# Mutating a helical minibinder against a bacterial DUF4258 protein

The site on this bacterial DUF4258 domain-containing protein mixes aromatic rings with acidic and basic side chains, many of them on loops. A binder must cover the nonpolar surfaces while accommodating the charges beside them.

Target sequence: MFDINKLNSDLWLALDNNKDFFKQELYRELCEEHILYGIQVKELARREDRDDVLFLLLDSSNRYAVVHLTWTGKEEKNSYFPATRLYSNFTDVINANNY

Starting design, a 65-residue minibinder: NPAYAPVTEAELAPYENATAEQLREMIAETMDRVFASTGDELIAAERTLRVLKKRVIQVEWAEMQ

In silico complex, binder last:
């Protein structure tokens, strides 16, 4: 389960989970072929040094996504963008992203 | 990693008056440079992209307030 205290505080900043700022940019970038298309998310944290945002997927899978937003503000033509890494649980997020 | 060092005020200064729309256009152009470049040109393009992303977030955040 998400716990900001388990993320490296030198890298990750918690986001207000009821805000949509990063989520709205994500939805602007998603094309139909993207792995996150059509999935509701909640923004949890961001790291500025890599321009990554951590999302929780609200599809009952309890998965997390670390997304490298492009900030183009428009639907991406290539479903590789925004580059996305999915994790089955929060421990896997920590293991891969606390460096 | 020099590409991910904190963005400086000097690097942001050229974009002081840029609109969000202008910044997004510059981001798209800089992404094209990233995909077309190697070596030092790639490093420079990636750094520019990082600076532009920081600036557009600042502008969009301020507009939301």
């Amino acid at each position: 389960m998400f716990d900001i205290n388990k993320l490296n505080s030198d890298l990750w900043l918690a986001l207000d989970n009821n805000k949509d700022f990063f989520k709205q940019e994500l939805y602007r970038e998603l094309c139909e072929e993207h792995i996150l298309y059509g999935i509701q998310v909640k923004e949890l944290a961001r790291r500025e040094d890599r321009d990554d945002v951590l999302f929780l997927l609200l599809d009952s899978s309890n998965r997390y996504a670390v997304v490298h937003l492009t900030w183009t503000g428009k639907e991406e033509k290539n479903s590789y963008f925004p580059a996305t890494r999915l994790y089955s649980n929060f421990t896997d997020v920590i293991n891969a992203n606390n460096y | 990693n020099p590409a991910y060092a904190p963005v400086t005020e000097a690097e942001l200064a050229p974009y002081e008056n840029a609109t969000a729309e202008q910044l997004r256009e510059m981001i798209a152009e800089t992404m094209d440079r990233v995909f077309a470049s190697t070596g030092d040109e790639l490093i420079a393009a990636e750094r520019t992209l990082r600076v532009l992303k920081k600036r557009v977030i600042q502008v969009e955040w301020a507009e939301m307030q």

The binder's second helix lies along the target's Thr70 to Gly73 and reaches Phe81. Its third helix faces the target's Phe21, Trp71 and acidic stretch from Glu48 to Asp51.

All structures, and all judgments of whether binding rises, falls or holds, are computed rather than measured. Each round mutates the baseline, the best design so far, which is replaced only when a variant ranks higher.

## Round 1: Val56 to Leu

Mutating Val56 to Leu in the binder's third helix gives a predicted loss. Both side chains rest against the target's Trp71, and binder Arg24 even gains a hydrogen bond to that residue's backbone. The contacts do not explain the loss, although the longer leucine may fit less comfortably.

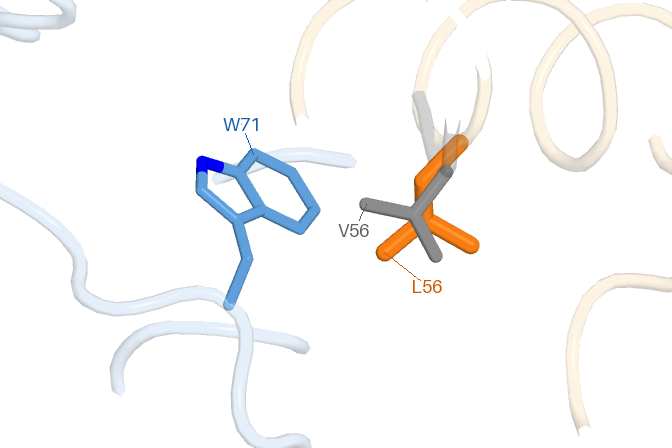
Val56 to Leu beside target Trp71, with the old side chain gray, the new one orange and target residues blue. The close-ups each come from a single predicted structure, whose polar contacts are dashed; the discussion ignores those that don't recur across predictions.

## Round 2: Ala28 to Glu

Ala28 to Glu, in the second helix, is computed to be favorable and enters the baseline. Alanine has no lasting contact with the target, whereas glutamate reaches the target's Thr72 and forms a salt bridge with its Lys74. The gain probably comes from giving this loop lysine an oppositely charged partner.

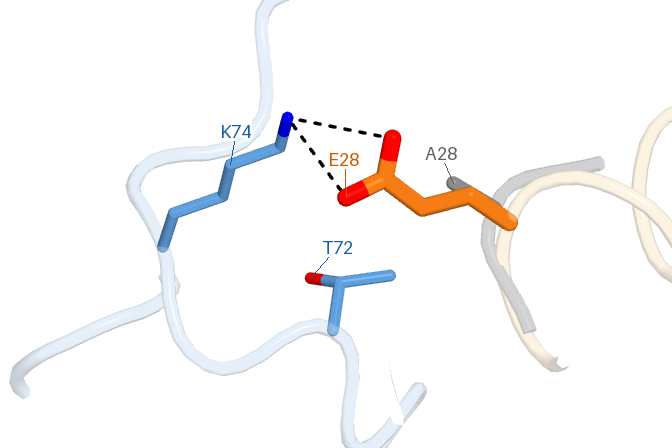
Ala28 to Glu with target Thr72 and Lys74.

## Round 3: Glu60 to Trp

With Glu60 to Trp, the design ranks far lower. The third-helix glutamate touches the target's Phe21 but sits near the like-charged Glu25. Tryptophan removes that charge and contacts target Phe21, Arg28 and Trp71, while binder Arg50 loses its contact with target Asp49. The indole may be too bulky for this space, despite its broader contact.

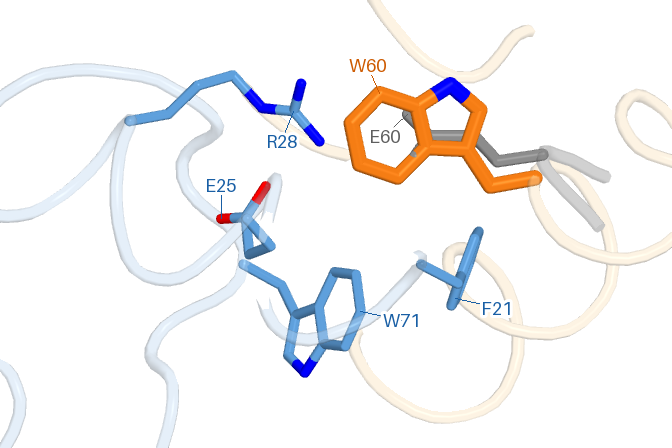
Glu60 to Trp with target Phe21, Glu25, Arg28 and Trp71.

## Round 4: Trp61 to Phe

Trp61 to Phe is computed to be unfavorable. Either ring meets the target's Phe21, but the smaller one presumably covers it less well. Earlier in the third helix, binder Lys54 also stops packing against target Glu48.

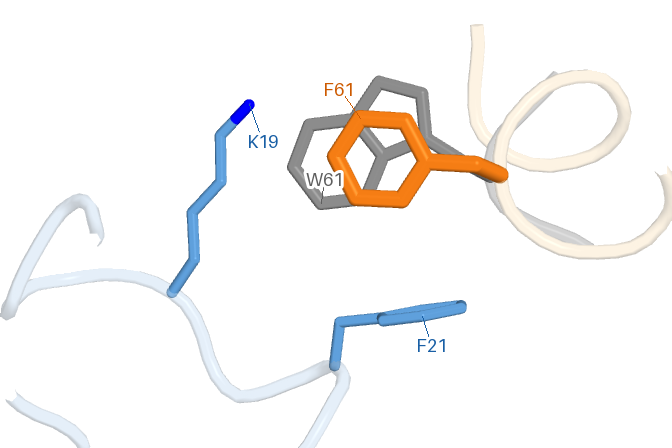
Trp61 to Phe with target Lys19 and Phe21.

## Round 5: Arg50 to Gln and Gln65 to Lys

Together, Arg50 to Gln and Gln65 to Lys produce a large predicted loss. The binder's Arg50 lies against target Asp49, whereas glutamine only grazes target Asp51. At the binder's C-terminus, lysine gives up a faint contact with target Lys19. A new salt bridge from binder Lys53 to target Asp51 does not compensate, and the effects of the two mutations cannot be separated.

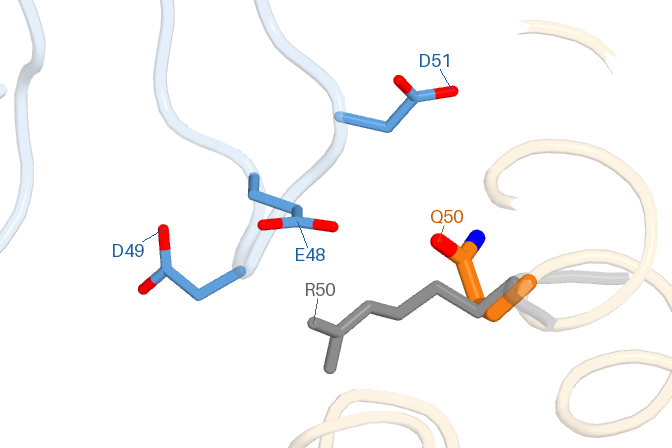
Arg50 to Gln in the binder, with target Glu48, Asp49 and Asp51.

## Round 6: Met31 to Arg and Glu63 to Gln

The pair Met31 to Arg and Glu63 to Gln ranks higher, and both are carried forward. In the second helix, arginine keeps methionine's contact with target Thr70, extends to Phe81 and forms a salt bridge with Glu76. Binder Lys53 also pairs with target Asp51. Residue 63 has no stable target contact in either form, so arginine is the likelier contributor, though this round does not isolate it.

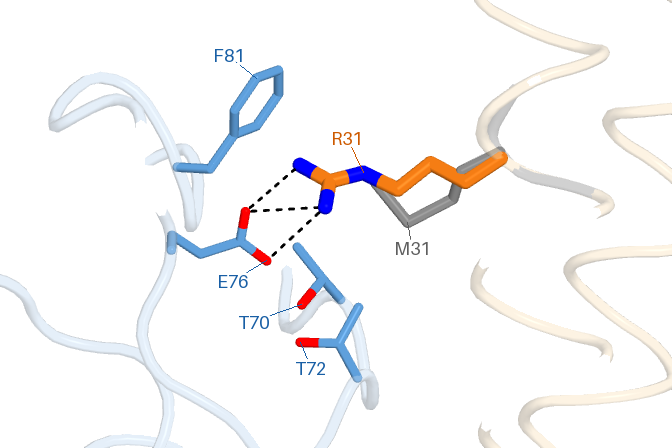
Met31 to Arg with target Thr70, Thr72, Glu76 and Phe81.

## Round 7: Arg31 to Val

A large predicted loss follows Arg31 to Val. Valine retains none of arginine's contacts with target Thr70, Glu76 and Phe81. It appears too short to reach them, and it has no charge to offer the glutamate.

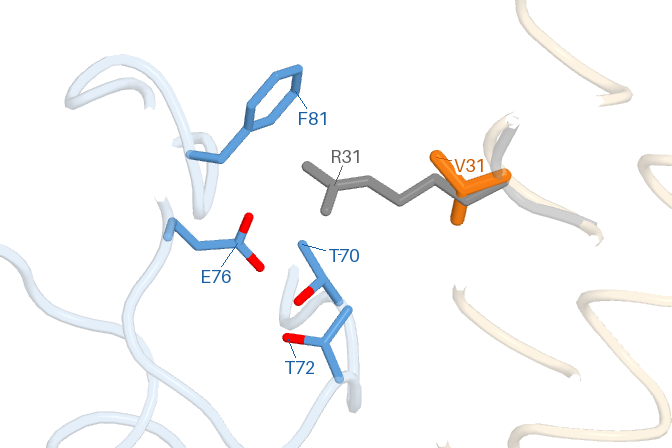
Arg31 to Val with target Thr70, Thr72, Glu76 and Phe81.

## Round 8: Arg31 to Asp and Phe35 to Val

Combining Arg31 to Asp with Phe35 to Val is computed to be unfavorable. Aspartate forfeits the bridge to target Glu76 and only brushes Thr72. Valine loses phenylalanine's contact with target Phe81, and binder Glu28 comes away from target Thr72. Either shortened side chain could contribute to the loss.

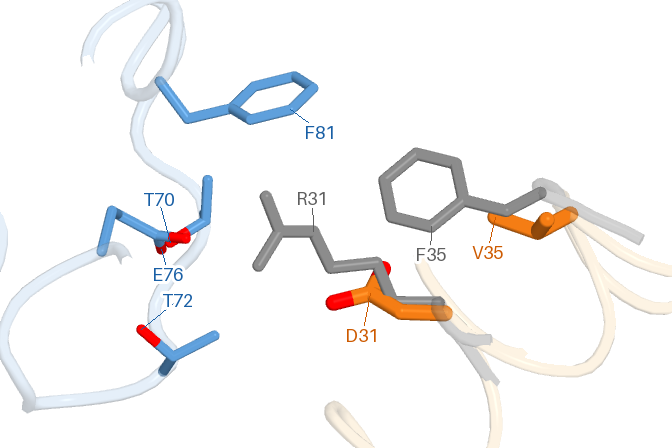
Arg31 to Asp and Phe35 to Val with target Thr70, Thr72, Glu76 and Phe81.

## Round 9: Ile27 to Leu and Phe35 to Leu

The variant carrying Ile27 to Leu and Phe35 to Leu ranks far lower. Leu27 still meets the target's Trp71, but Leu35 does not hold the contact with Phe81. Binder Arg31 leaves target Thr70, while binder Glu60 gains a salt bridge with target Arg28. A poorer fit along the second helix is plausible, with neither mutation singled out.

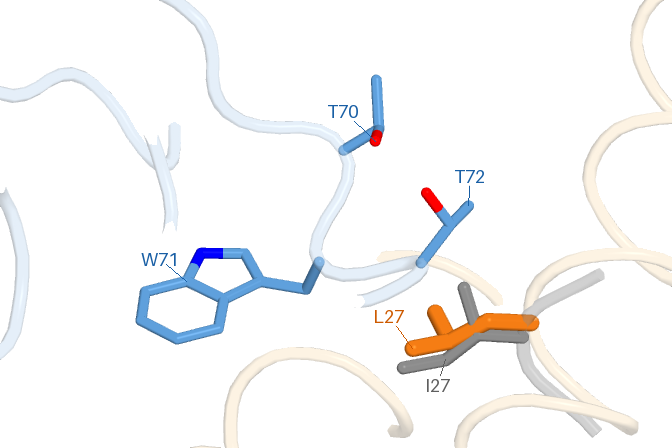
Ile27 to Leu with target Thr70, Trp71 and Thr72.

## Round 10: Arg31 to Asp

On its own, Arg31 to Asp gives a predicted loss. Aspartate again trades arginine's contacts for a glancing one with target Thr72. Binder Glu28 and Phe35 lose their packing against target Thr72 and Phe81, respectively, although binder Met64 gains target Lys19. Arginine may therefore help seat its neighbors. The contacts leave unclear why aspartate costs less than valine.

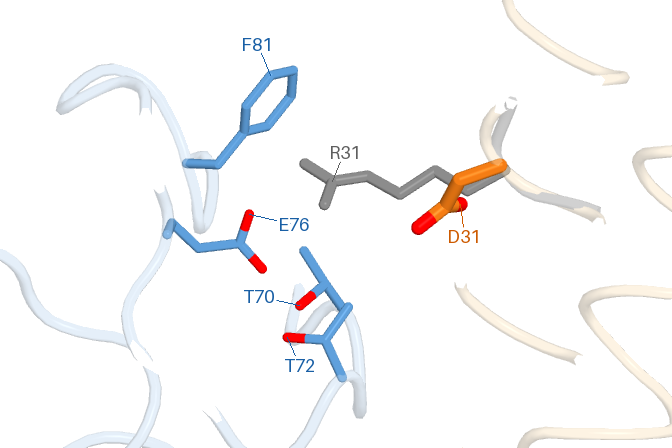
Arg31 to Asp with target Thr70, Thr72, Glu76 and Phe81.

## Round 11: Met64 to Lys

Met64 to Lys leaves predicted binding essentially unchanged, so methionine stays. At the end of the third helix, lysine preserves the contact with target Phe21, probably through its hydrocarbon stem. Its charge lies near target Arg28 without an evident net penalty.

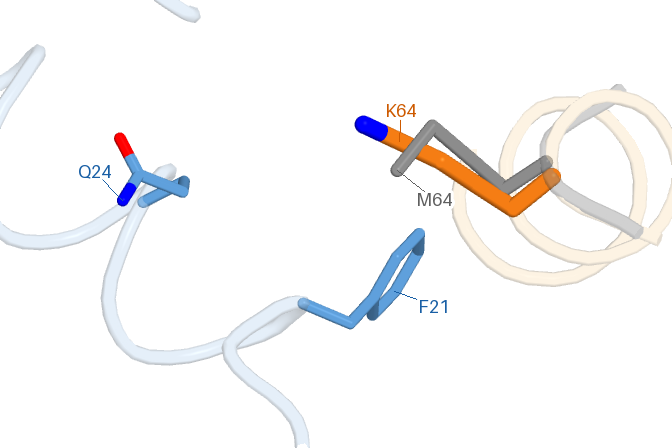
Met64 to Lys with target Phe21 and Gln24.

## Round 12: Arg50 to Phe

Arg50 to Phe is computed to be roughly neutral and is not retained. Phenylalanine loses arginine's hydrogen bond to the backbone of target Asp49 but lies against both Asp49 and Asp51. Binder Lys54 exchanges its packing and salt bridge with target Glu48 for a hydrogen bond to that residue's backbone. Positive charge at binder position 50 thus seems dispensable when a large side chain covers the surface.

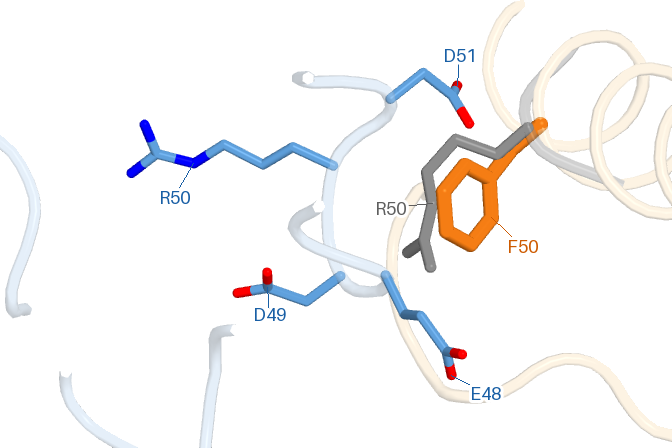
Arg50 to Phe in the binder, with target Glu48, Asp49, Arg50 and Asp51.

## Round 13: Glu28 to Met and Lys53 to Ala

With Glu28 to Met and Lys53 to Ala, the design ranks about level, and the baseline stands. Methionine keeps target Thr72 but loses the bridge to Lys74. Alanine touches only target Trp71, surrendering the bridge to Asp51, the contact with Thr70 and hydrogen bonds to His68 and the Leu69 backbone. Binder Arg31 also leaves target Phe81.

New packing of binder Arg24 against target Trp71, and of binder Ile27 against target Thr72, may offset these losses. Polar contacts can also be worth less than they appear, because forming them displaces bound water.

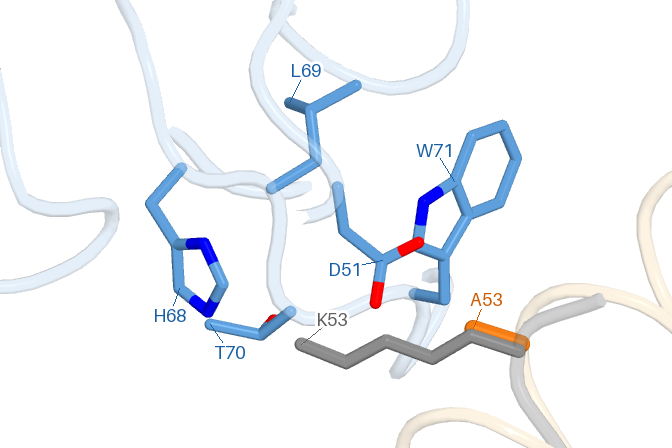
Lys53 to Ala with target Asp51, His68, Leu69, Thr70 and Trp71.

## Round 14: Arg31 to Met and Trp61 to Arg

Arg31 to Met with Trp61 to Arg is computed to be strongly unfavorable. Methionine keeps target Thr70 but loses Glu76 and Phe81. Arg61 still touches target Phe21 but brings positive charge near target Arg46. Binder Ile57 separates from target Phe21, and binder Lys53 loses its bridge to target Asp51. Both helices are disturbed, so either mutation could be responsible.

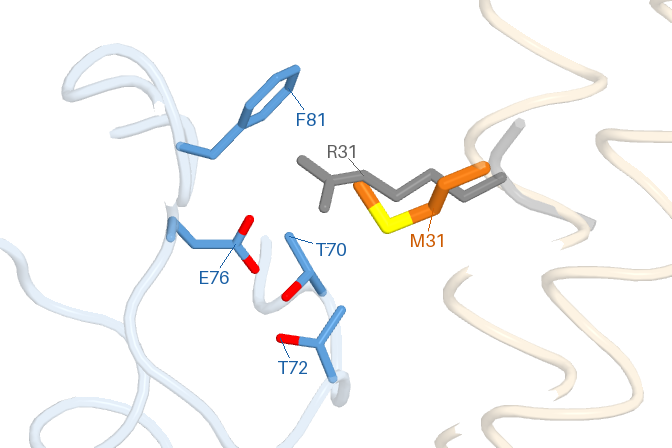
Arg31 to Met with target Thr70, Thr72, Glu76 and Phe81.

## Round 15: Ile27 to Thr

Ile27 to Thr ranks lower. Isoleucine sits against the target's Trp71, whereas the smaller, more polar threonine only skims Thr70 and Trp71. Binder Glu28 and Ile57 also lose contact with target Thr72 and Phe21, respectively. This suggests that nonpolar bulk at position 27 helps position both helices.

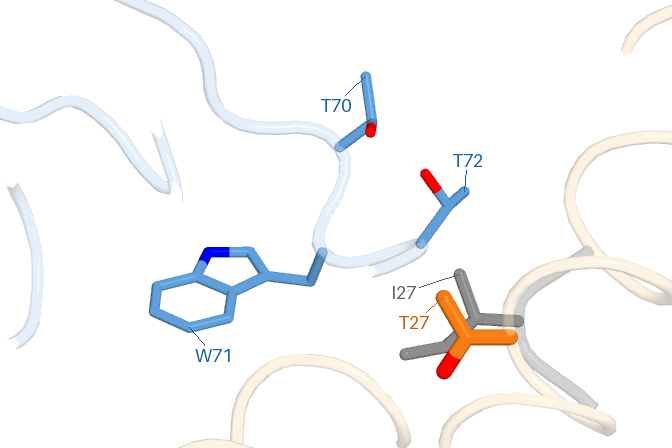
Ile27 to Thr with target Thr70, Trp71 and Thr72.

## Round 16: Glu60 to Leu

Glu60 to Leu yields a predicted gain and joins the baseline. Leucine removes the negative charge near target Glu25, keeps the contact with Phe21 and adds Trp71. Tryptophan did these things too and ranked far lower, so leucine's moderate size and aliphatic shape probably make the difference.

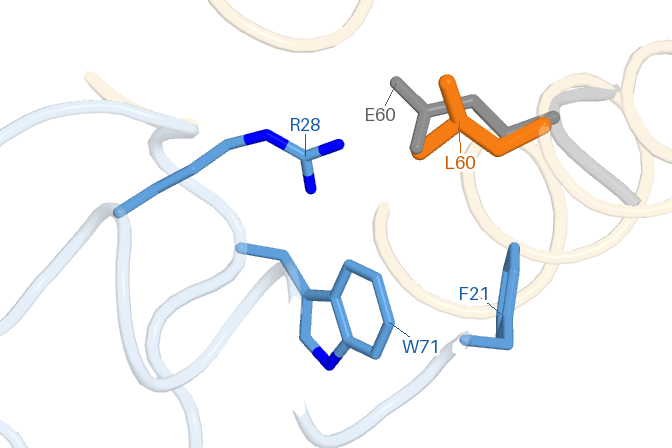
Glu60 to Leu with target Phe21, Arg28 and Trp71.

## Round 17: Ile57 to Val and Leu60 to Val

Ile57 to Val plus Leu60 to Val causes a large predicted loss. Val57 still touches target Phe21 and Trp71, but Val60 reaches only Phe21. Packing of binder Arg31 against target Phe81, and of binder Lys54 against target Glu48, also disappears. Together, the shorter side chains probably underfill the space between Phe21 and Trp71.

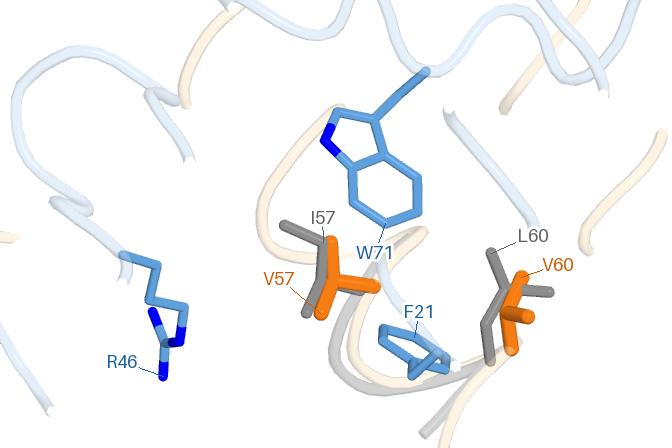
Ile57 to Val and Leu60 to Val with target Phe21, Arg46 and Trp71.

## The final design

The best design is the baseline from round 16, carrying Ala28 to Glu, Met31 to Arg, Glu60 to Leu and Glu63 to Gln. It ranks far higher than the start, and its interface is predicted with confidence.

Final sequence: NPAYAPVTEAELAPYENATAEQLREMIEETRDRVFASTGDELIAAERTLRVLKKRVIQVLWAQMQ

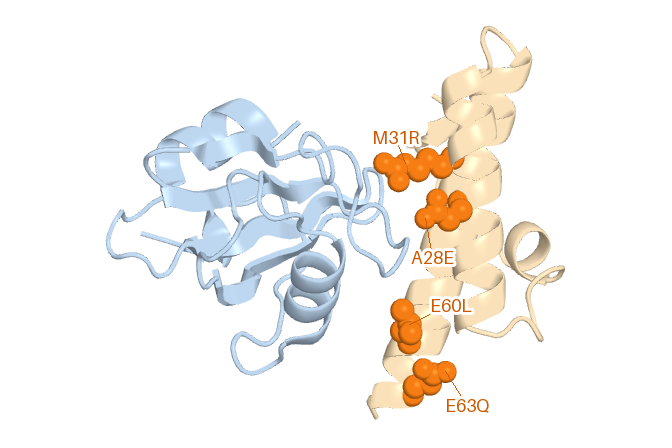
The final complex, with the target pale blue, the binder pale orange and side chains that differ from the start as orange spheres.

## What this target wants from a binder

The predictions favor closely fitted nonpolar side chains around the target's Phe21 and Trp71, supplied by binder Ile27, Val56, Ile57, Leu60 and Trp61. Along the second helix, they favor an acid at binder position 28 for target Lys74 and a long, basic side chain at 31 for target Glu76 and Phe81. Binder Phe35 also meets target Phe81, though it is never mutated alone.

The binder tolerates Phe at 50 and Lys at 64, and tolerates Ala at 53 when paired with Met at 28. The predictions argue against short side chains at binder position 31, Thr at 27, Leu at 56, Trp at 60, Phe at 61, and shrinking 57 and 60 together.